# Designing a minibinder for a Martelella lysozyme inhibitor domain

The target is a C-type lysozyme inhibitor domain-containing protein from Martelella, or possibly one domain of it.

Target sequence: MRAKYRMLAVAATMGLGAVQPALASTIEITLPGETEVGDIDATYDCGDFTLEAHYINSGDVSLATLAWQEQFAVASEVISGSGARYAAGPYIWWVKGDTATLYDSFKGPDDPGIACKTTTP

The starting minibinder, 69 residues long: MPKIIIKLPEDAPDIVISFPKKGGENIAKQIIEEAKEGKFKILRAYIEDDPEYGGELFVFEIEPKKENQ

The two are predicted to dock like this:
């Protein structure tokens, strides 16, 4: 069943201008200067779940927003020996090429992390 | 001036945001001001050391604004 269009001609009149994404809050960060903002979306297969990553770069600011299993985090890139390591409170998202590992530091120092592989071409 | 806009999912219970303390003071102020405006609620705010390389991070744990409490 293709319910995407709802067969509802009314869908076009359901107040597209009246619908507020006010159900979703936002964070807005204004950066100084005229630095351009670049962004890239990537989807990862983590086995039992999918992780959606959105990488945002502007000047010295490198962020990754991570959405998985009803969780959401905004991580910043930190120093690493290899790859790109992002930190958000208890979470570490460590990207190496087309793979990444999600760590939760509250699981303890022996946490092997969850191995993920990008499905984005 | 460039803006980074991050949409917070309404169904996430707690959201963690981290960024470097060095150079991030203006970002921290903006997050605090947006919480005061009612865009979201700050549950906890603290500074954490990067466990591997020793830098400091601002950390905010926030709750997205919901239609009913």
């Amino acid at each position: 069943m293709r319910a995407k269009y709802r067969m509802l001609a009314v869908a076009a009149t359901m107040g597209l201008g009246a619908v507020q994404p006010a159900l979703a809050s936002t964070i807005e960060i204004t950066l100084p200067g005229e630095t351009e903002v670049g962004d890239i979306d990537a989807t990862y297969d983590c086995g039992d779940f999918t992780l959606e990553a959105h990488y945002i770069n502007s000047g010295d600011v490198s962020l990754a927003t991570l959405a998985w299993q009803e969780q959401f985090a905004v991580a910043s890139e930190v120093i690493s020996g290899s790859g790109a390591r992002y930190a958000a409170g208890p979470y570490i998202w460590w990207v190496k090429g087309d793979t990444a590992t999600l760590y939760d530091s509250f699981k303890g120092p022996d946490d092997p992390g969850i191995a993920c592989k990008t499905t984005t071409p | 001036m460039p803006k980074i806009i991050i949409k917070l999912p309404e169904d996430a219970p707690d959201i963690v945001i981290s960024f470097p303390k060095k150079g991030g003071e203006n970002i921290a102020k903006q997050i605090i001001e947006e919480a005061k405006e009612g865009k979201f609620k700050i549950l906890r705010a603290y500074i954490e050391d990067d466990p591997e390389y020793g830098g400091e991070l601002f950390v905010f744990e926030i709750e997205p604004k919901k239609e009913n409490q």

The site consists largely of strands. The binder's first strand pairs with the target's backbone from Ile27 to Leu31, its second pairs with target Val74, and a later loop reaches target Arg85.

All structures and binding outcomes here are computed estimates that no experiment has tested. Each round alters the current lead, the best design so far, and residues belong to the binder unless marked as the target's.

## Round 1

Problem: Does p.Pro2Ile + p.Glu34Lys + p.Pro64Gly make predicted binding less effective?

Solution: Yes, less effective, so the starting design stays. Ile2 keeps the first strand's backbone bond to target Leu31, but its packing shifts from that residue toward target Gly33 and Glu34. In the helix, Lys34 still meets target Glu28, while loop position 64 loses a marginal contact. Ile4 and Ile6 also lose some packing, which may contribute.

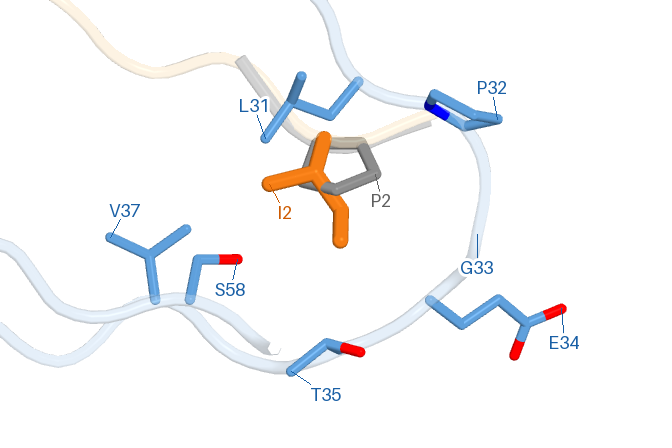
Position 2 in p.Pro2Ile, old side chain gray and new orange, with target residues including Leu31, Gly33 and Thr35 in blue. Throughout, dashed lines are the polar contacts of just the one model drawn; the text goes by what most predictions agree on, which may be fewer bonds.

## Round 2

Problem: Would p.Leu8Arg + p.Glu52Asp disrupt modeled binding?

Solution: Yes, severely. Leu8, in the loop after the first strand, lies against target Ser25 and Ile27, and Glu52 forms a salt bridge with target Arg85. The variant cannot be placed reliably. A charge beside nonpolar target Ile27 is one suspect, and the shorter reach of Asp52 is another.

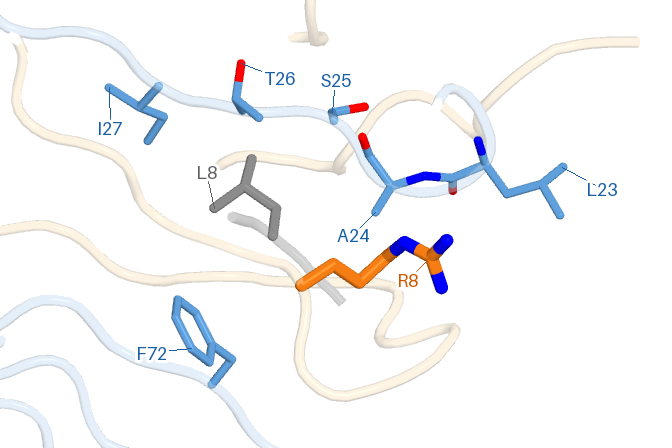
The change p.Leu8Arg, laid onto the earlier pose, near target Ser25, Ile27 and Phe72.

## Round 3

Problem: Would p.Leu8Ile + p.Glu10Ala + p.Asp50Ser be a gain or a loss for predicted binding?

Solution: A large loss, with the binder's position left uncertain. Ile8 remains hydrophobic but branches nearer the backbone, so shape may matter beside target Ile27. However, Ser50 also lacks the charge for the third strand's salt bridge to target Arg85. Loop residue Glu10 only grazes target Leu23 in the lead.

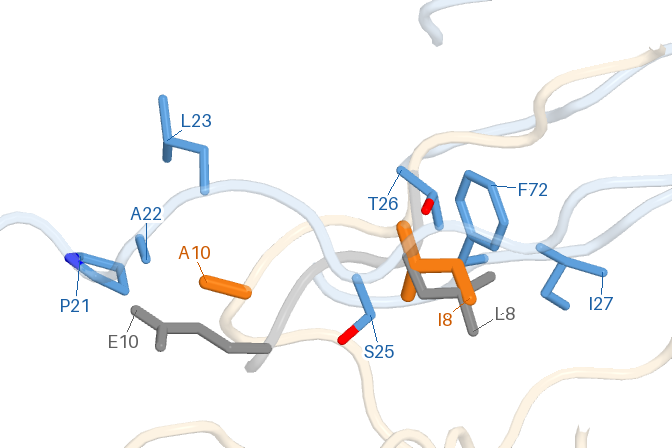
The changes p.Leu8Ile + p.Glu10Ala near target Leu23, Ser25 and Ile27.

## Round 4

Problem: We need predicted binding at least as good as the current lead's. Does p.Glu34Arg + p.Lys39Glu clear that bar?

Solution: No, it falls short. Arg34 keeps a hydrogen bond to the backbone of target Glu28 but stops packing against it. Loop position 39 loses its backbone hydrogen bond to target Ser25. As in round 1, a positive residue at 34 accompanies reduced packing by Ile4 and Ile6, though neither round isolates it.

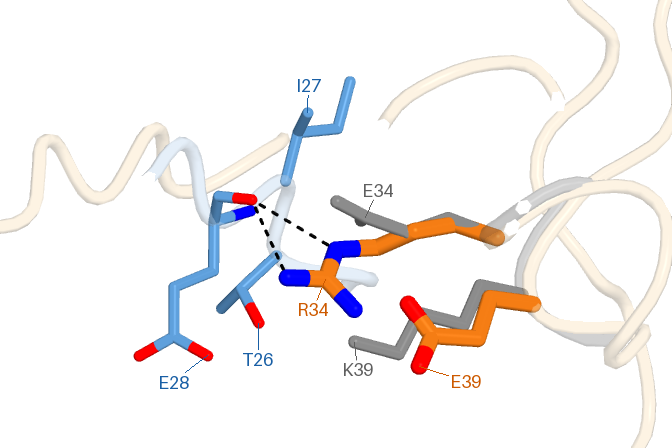
The changes p.Glu34Arg + p.Lys39Glu beside target Thr26, Ile27 and Glu28.

## Round 5

Problem: True or false: p.Leu8Gln + p.Ala12Ile + p.Ile15Met is predicted to bind better than the current lead.

Solution: False, it falls far behind, and no dependable complex emerges. Gln8 brings a polar amide to a nonpolar contact, a plausible cost. The other changes both border target Phe72, which loop residue Ala12 brushes and second-strand Ile15 rests against, so they may share the blame.

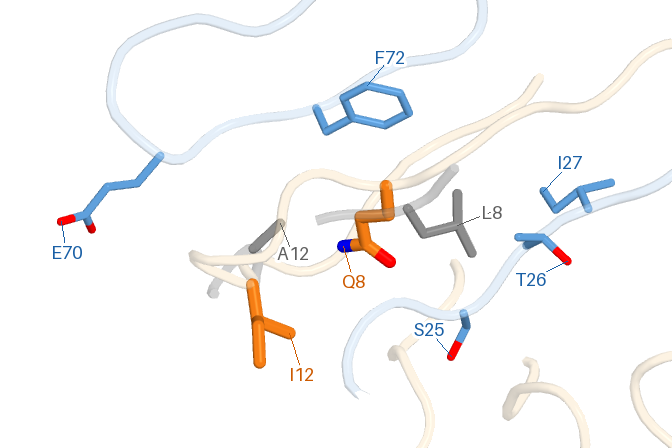
The changes p.Leu8Gln + p.Ala12Ile, laid onto the earlier pose, near target Ile27, Glu70 and Phe72.

## Round 6

Problem: Sort p.Ala12Leu + p.Glu34Gln by its prediction: stronger binder, weaker binder, or no change?

Solution: Stronger binder, and it becomes the current lead. Where alanine hardly reaches, Leu12 settles against target Glu70, Gln71 and Phe72. Gln34 preserves the contacts with target Glu28 while removing a like charge. Both added burial and reduced repulsion could help. Elsewhere, Ile4 gains target Leu63, and Val16 trades target Pro90 for Ala73 and Tyr91.

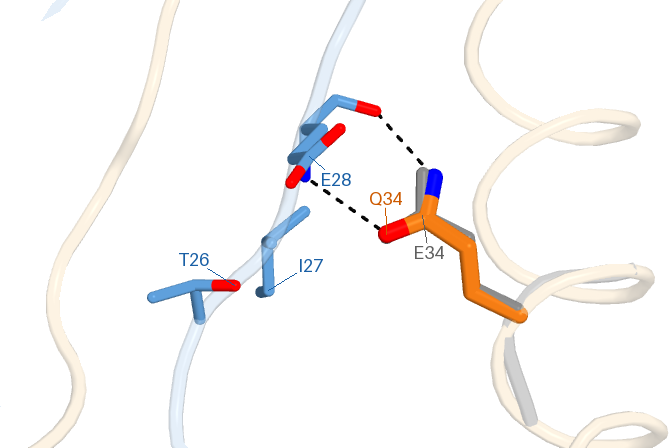
The change p.Glu34Gln beside target Thr26, Ile27 and Glu28, with the old binder laid onto the new pose.

## Round 7

Problem: Does p.Leu8Lys + p.Lys39Asp render the binder less effective in the predictions?

Solution: Yes, far less effective, with no trustworthy placement. In the lead, Leu8 covers target Ser25 through Ile27, and Lys39 forms a salt bridge with target Glu28. Lys8 puts charge at a hydrophobic contact, while Asp39 could turn attraction into repulsion.

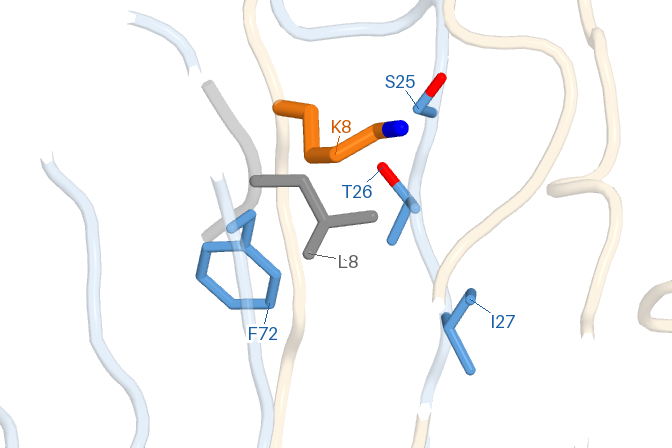
The change p.Leu8Lys near target Ser25, Thr26, Ile27 and Phe72.

## Round 8

Problem: Would p.Ile4Trp + p.Gln69Tyr be expected to disrupt binding?

Solution: Yes, badly. First-strand Ile4 fits among target Leu31, Val37, Ile56 and Leu63. Trp4 keeps the backbone pairing and exchanges target Val37 for Ile29 and Thr65, but Ile6 and Val16 lose packing. The bulky ring probably unsettles the surrounding fit, since terminal position 69 has no lasting contact in either design.

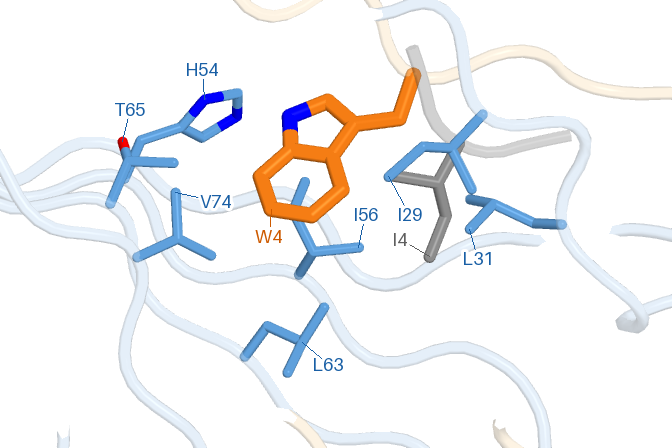
The change p.Ile4Trp among target Ile29, Leu31, Ile56, Leu63 and Thr65.

## Round 9

Problem: Is p.Ile4Val + p.Glu10Thr a gain or a loss for computed binding?

Solution: A loss. The shorter Val4 no longer reaches target Leu63, and Thr10 gives up packing against target Pro21. Together with round 8, this suggests that isoleucine is about the size this hydrophobic patch accommodates.

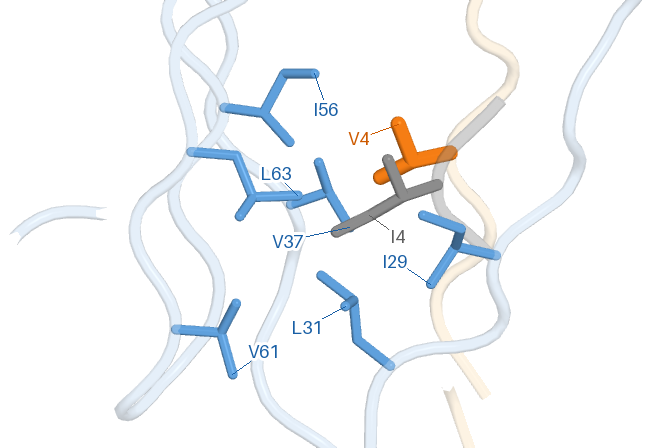
The change p.Ile4Val among target Leu31, Val37, Ile56 and Leu63.

## Round 10

Problem: The bar is the current lead's predicted binding. Does p.Val16Tyr + p.Ile31Asp reach it?

Solution: No, it falls short. Tyr16 retains the second strand's backbone bond to target Val74 but leaves target Ala73 and Tyr91 for Gly89 and Pro90, perhaps because the ring fits less snugly. Helix position 31 only skims target Ile27 either way, although aspartate could destabilize the helix itself.

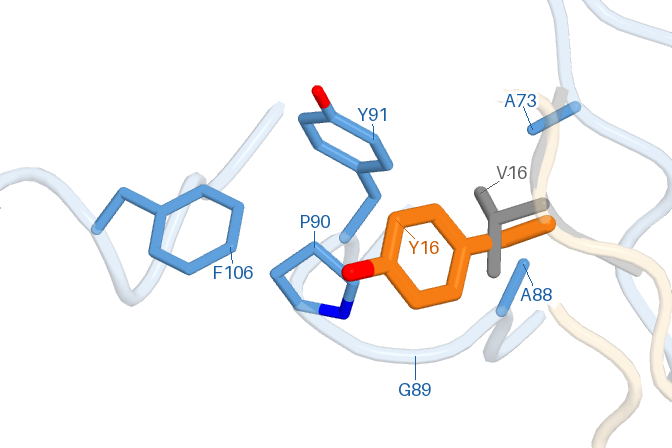
The change p.Val16Tyr near target Ala73, Ala88, Pro90 and Tyr91.

## Round 11

Problem: True or false: p.Ile6Lys + p.Ile27Met + p.Glu67Val would outperform the current lead in modeled binding.

Solution: False, it underperforms by a wide margin. First-strand Ile6 contacts target Thr65, Phe72 and Val74. Lys6 keeps the backbone pairing but packs only against target Phe72, and burying its charge is probably costly. Met27 in the helix still meets target Ile29, while Val67 in the tail scarcely engages.

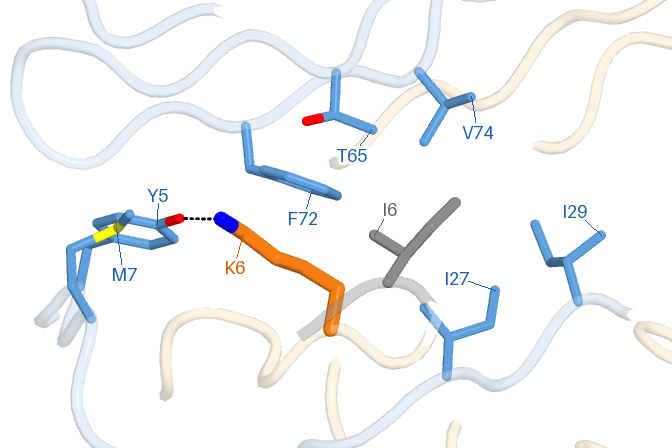
The change p.Ile6Lys near target Ile27, Thr65, Phe72 and Val74.

## Round 12

Problem: Where do the predictions put p.Ile6Gln + p.Ile15Met + p.Gln69Trp: stronger binder, weaker binder, or no change?

Solution: Much weaker, without a credible binding arrangement. Polar Gln6 seems poorly matched to target Phe72 and Val74. Met15 also alters a contact with target Phe72, whereas position 69 lies outside the lead's interface.

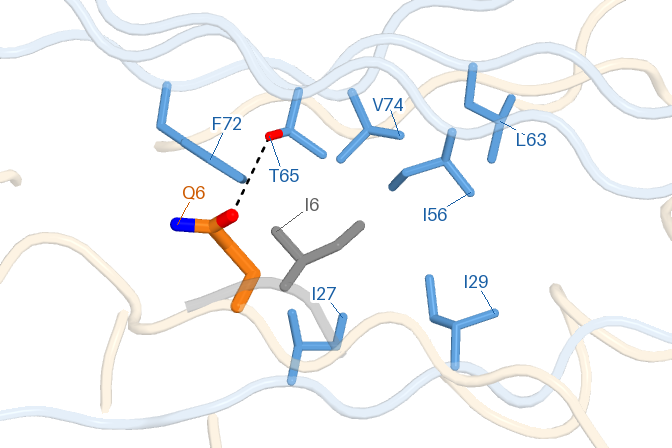
The change p.Ile6Gln near target Thr65, Phe72 and Val74.

## Round 13

Problem: Does p.Leu8Arg + p.Gly54Ala make computed binding less effective?

Solution: Yes, much less, and the binder's placement is again unresolved. Gly54 has no regular target contact, though alanine could strain the fold there. Arg8 has now fared badly with different partners, strengthening the inference that the surface around target Ile27 prefers leucine.

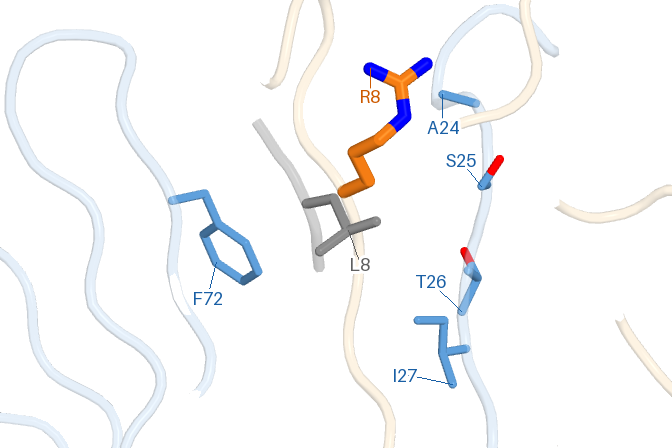
The change p.Leu8Arg beside target Ser25, Thr26 and Ile27.

## Round 14

Problem: Would p.Ile5Leu + p.Ile15Glu + p.Ser18His disrupt predicted binding?

Solution: Yes, severely. The variant's structure is too uncertain to read, so consider the lead. Second-strand Ser18 sits against target Ala88 and bonds to the backbone of target Gly89, where histidine may be too large. Glu15 brings charge beside target Phe72, and Leu5 reshapes a contact with target Thr26. Any of these could contribute.

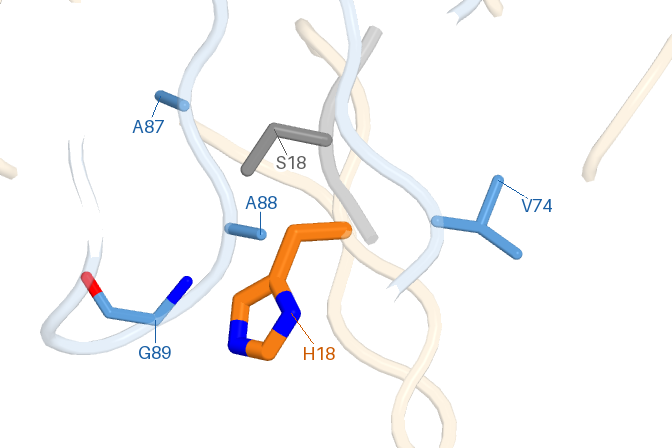
The change p.Ser18His near target Val74, Ala88 and Gly89.

## Round 15

Problem: Would p.Met1Asn + p.Lys22Glu be a gain or a loss for modeled binding?

Solution: A gain, and both changes carry forward. Terminal Asn1 rests against target Thr30 just as methionine does, and loop position 22 makes no persistent contact before or after. The contacts do not explain this improvement.

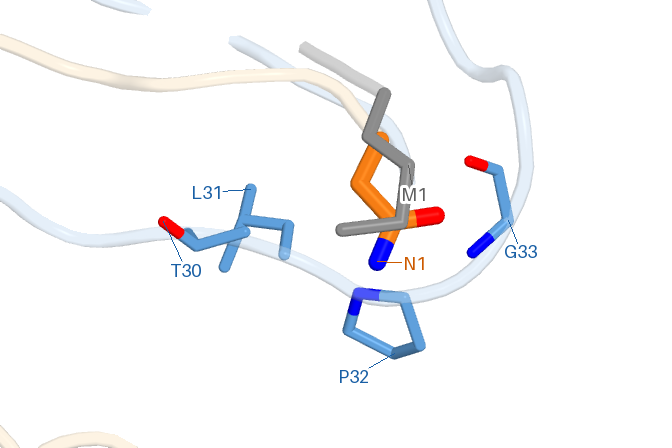
The change p.Met1Asn beside target Thr30 through Gly33.

## Round 16

Problem: We need to match or beat the current lead's predicted binding. Does p.Pro2Ser + p.Ile17Val manage it?

Solution: Yes, it surpasses the lead and replaces it. Ser2 exchanges proline's packing for hydrogen bonds to the target backbone at Gly33 and Thr35, keeping the bond to target Leu31. Serine offers a hydroxyl and a backbone NH that proline lacks, which may help extend the pairing. Second-strand Val17 keeps target Val74 but loses target Ile27, while Val16 gains a backbone bond to target Phe72. Neither change is tested alone.

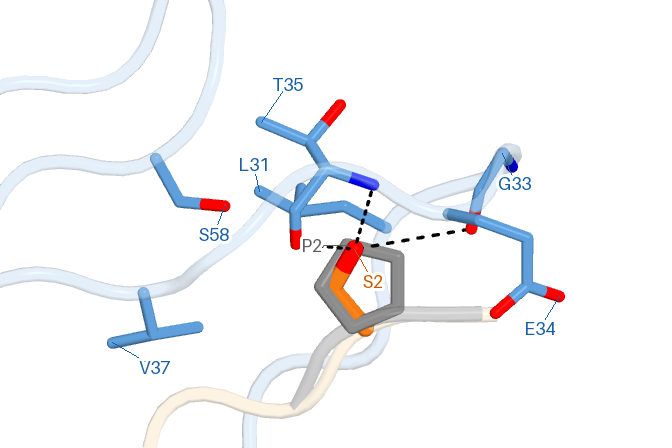
The change p.Pro2Ser near target Leu31, Gly33 and Thr35, with the old binder laid onto the new pose.

## Round 17

Problem: True or false: p.Asp14His + p.Asp49Glu + p.Glu52Gln is expected to bind better than the current lead.

Solution: True, and it takes the lead. Loop position 52 loses its charge and moves from target Arg85 to Trp94, where a neutral amide may suit the aromatic surface. Positions 14 and 49 remain without steady contacts, though indirect effects are possible.

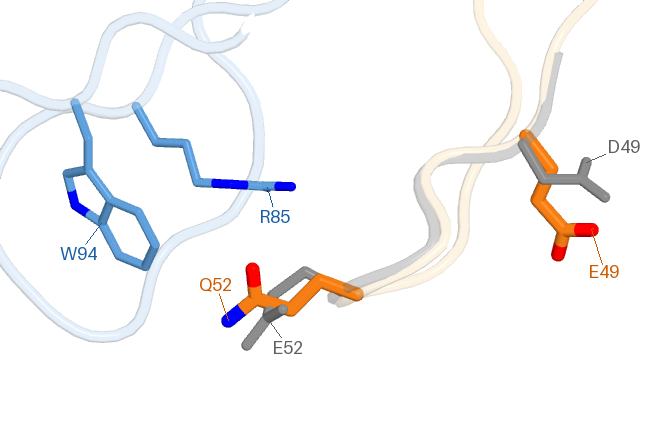
The changes p.Glu52Gln + p.Asp49Glu with target Arg85 and Trp94.

## Round 18

Problem: Sort p.Lys7Gln + p.Ser18Thr by predicted binding: stronger, weaker, or no change?

Solution: No appreciable change, so the current lead stays. Thr18 retains a hydroxyl and the bond to target Gly89, adding contact with target Ala87. First-strand Gln7 bonds to the backbone of target Ala24. Val16, however, loses its backbone bond to target Phe72, possibly offsetting these additions.

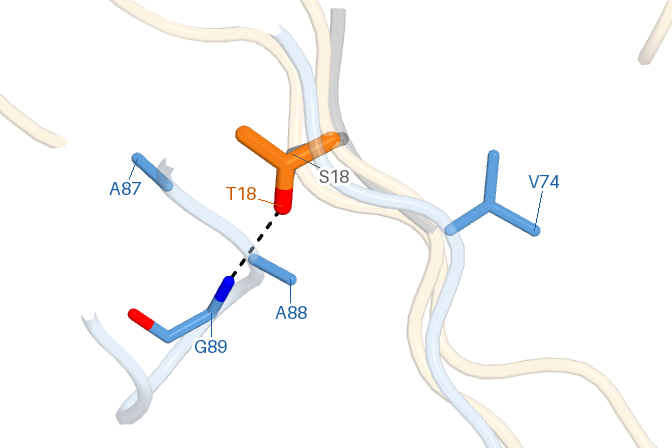
The change p.Ser18Thr near target Ala87, Ala88 and Gly89.

## Round 19

Problem: Does p.Ile6Tyr + p.Tyr53Leu render modeled binding less effective?

Solution: Yes, far less, and no convincing complex forms. Tyr6 may crowd the space by target Thr65 and Val74. Leu53 lacks the ring and hydroxyl of loop residue Tyr53, which lies against target Ile79, Ser80 and Arg85 and bonds to the backbone of target Gly81.

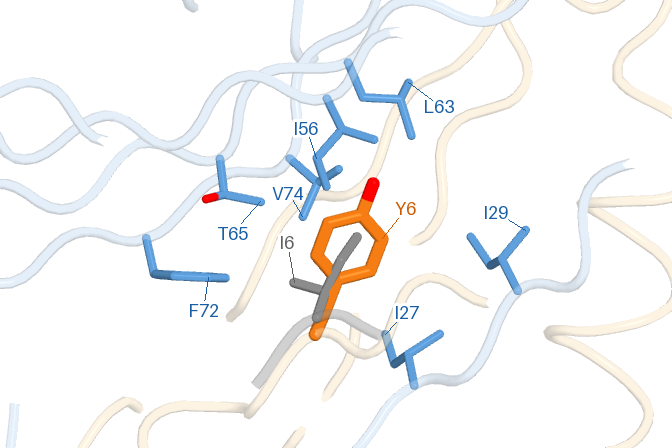
The change p.Ile6Tyr among target Ile27, Thr65, Phe72 and Val74.

## What this target wants

The best design comes from round 17 and is predicted to bind far better than the start: NSKIIIKLPEDLPHIVVSFPKEGGENIAKQIIEQAKEGKFKILRAYIEEDPQYGGELFVFEIEPKKENQ

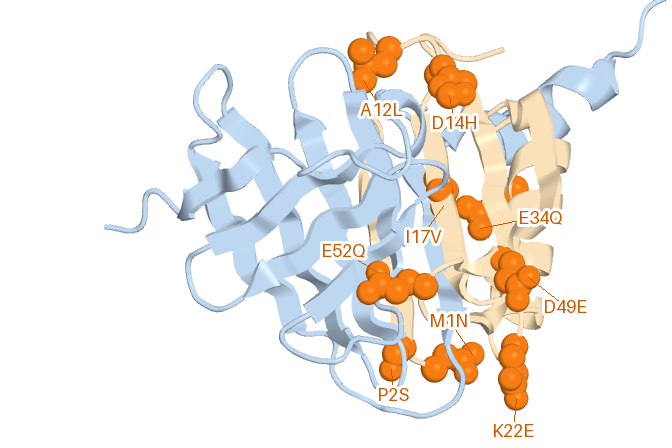
The final complex, target pale blue and binder pale orange, with side chains that differ from the start as orange spheres.

The predictions favor binder strands that pair with the target's backbone and present closely fitted aliphatic side chains. Ile4 meets target Val37, Ile56 and Leu63, Ile6 meets target Thr65 and Val74, and nearby Leu8 covers target Ile27. Leu12 and Ile15 rest against target Phe72, with compact valines following at 16 and 17.

Around this core, they favor serine at 2, a small hydroxyl side chain at 18, and neutral glutamine at 34 and 52. The best design also retains Lys39 opposite target Glu28, and Asp50 and Tyr53 beside target Arg85.

Because every round combines changes, these preferences remain inferences. The predictions argue against charged or polar replacements at 6 and 8, large rings at 4, 6, 16 and 18, a shorter side chain at 4, and acids at 15 and 39. At position 8 they favor leucine itself, even over isoleucine.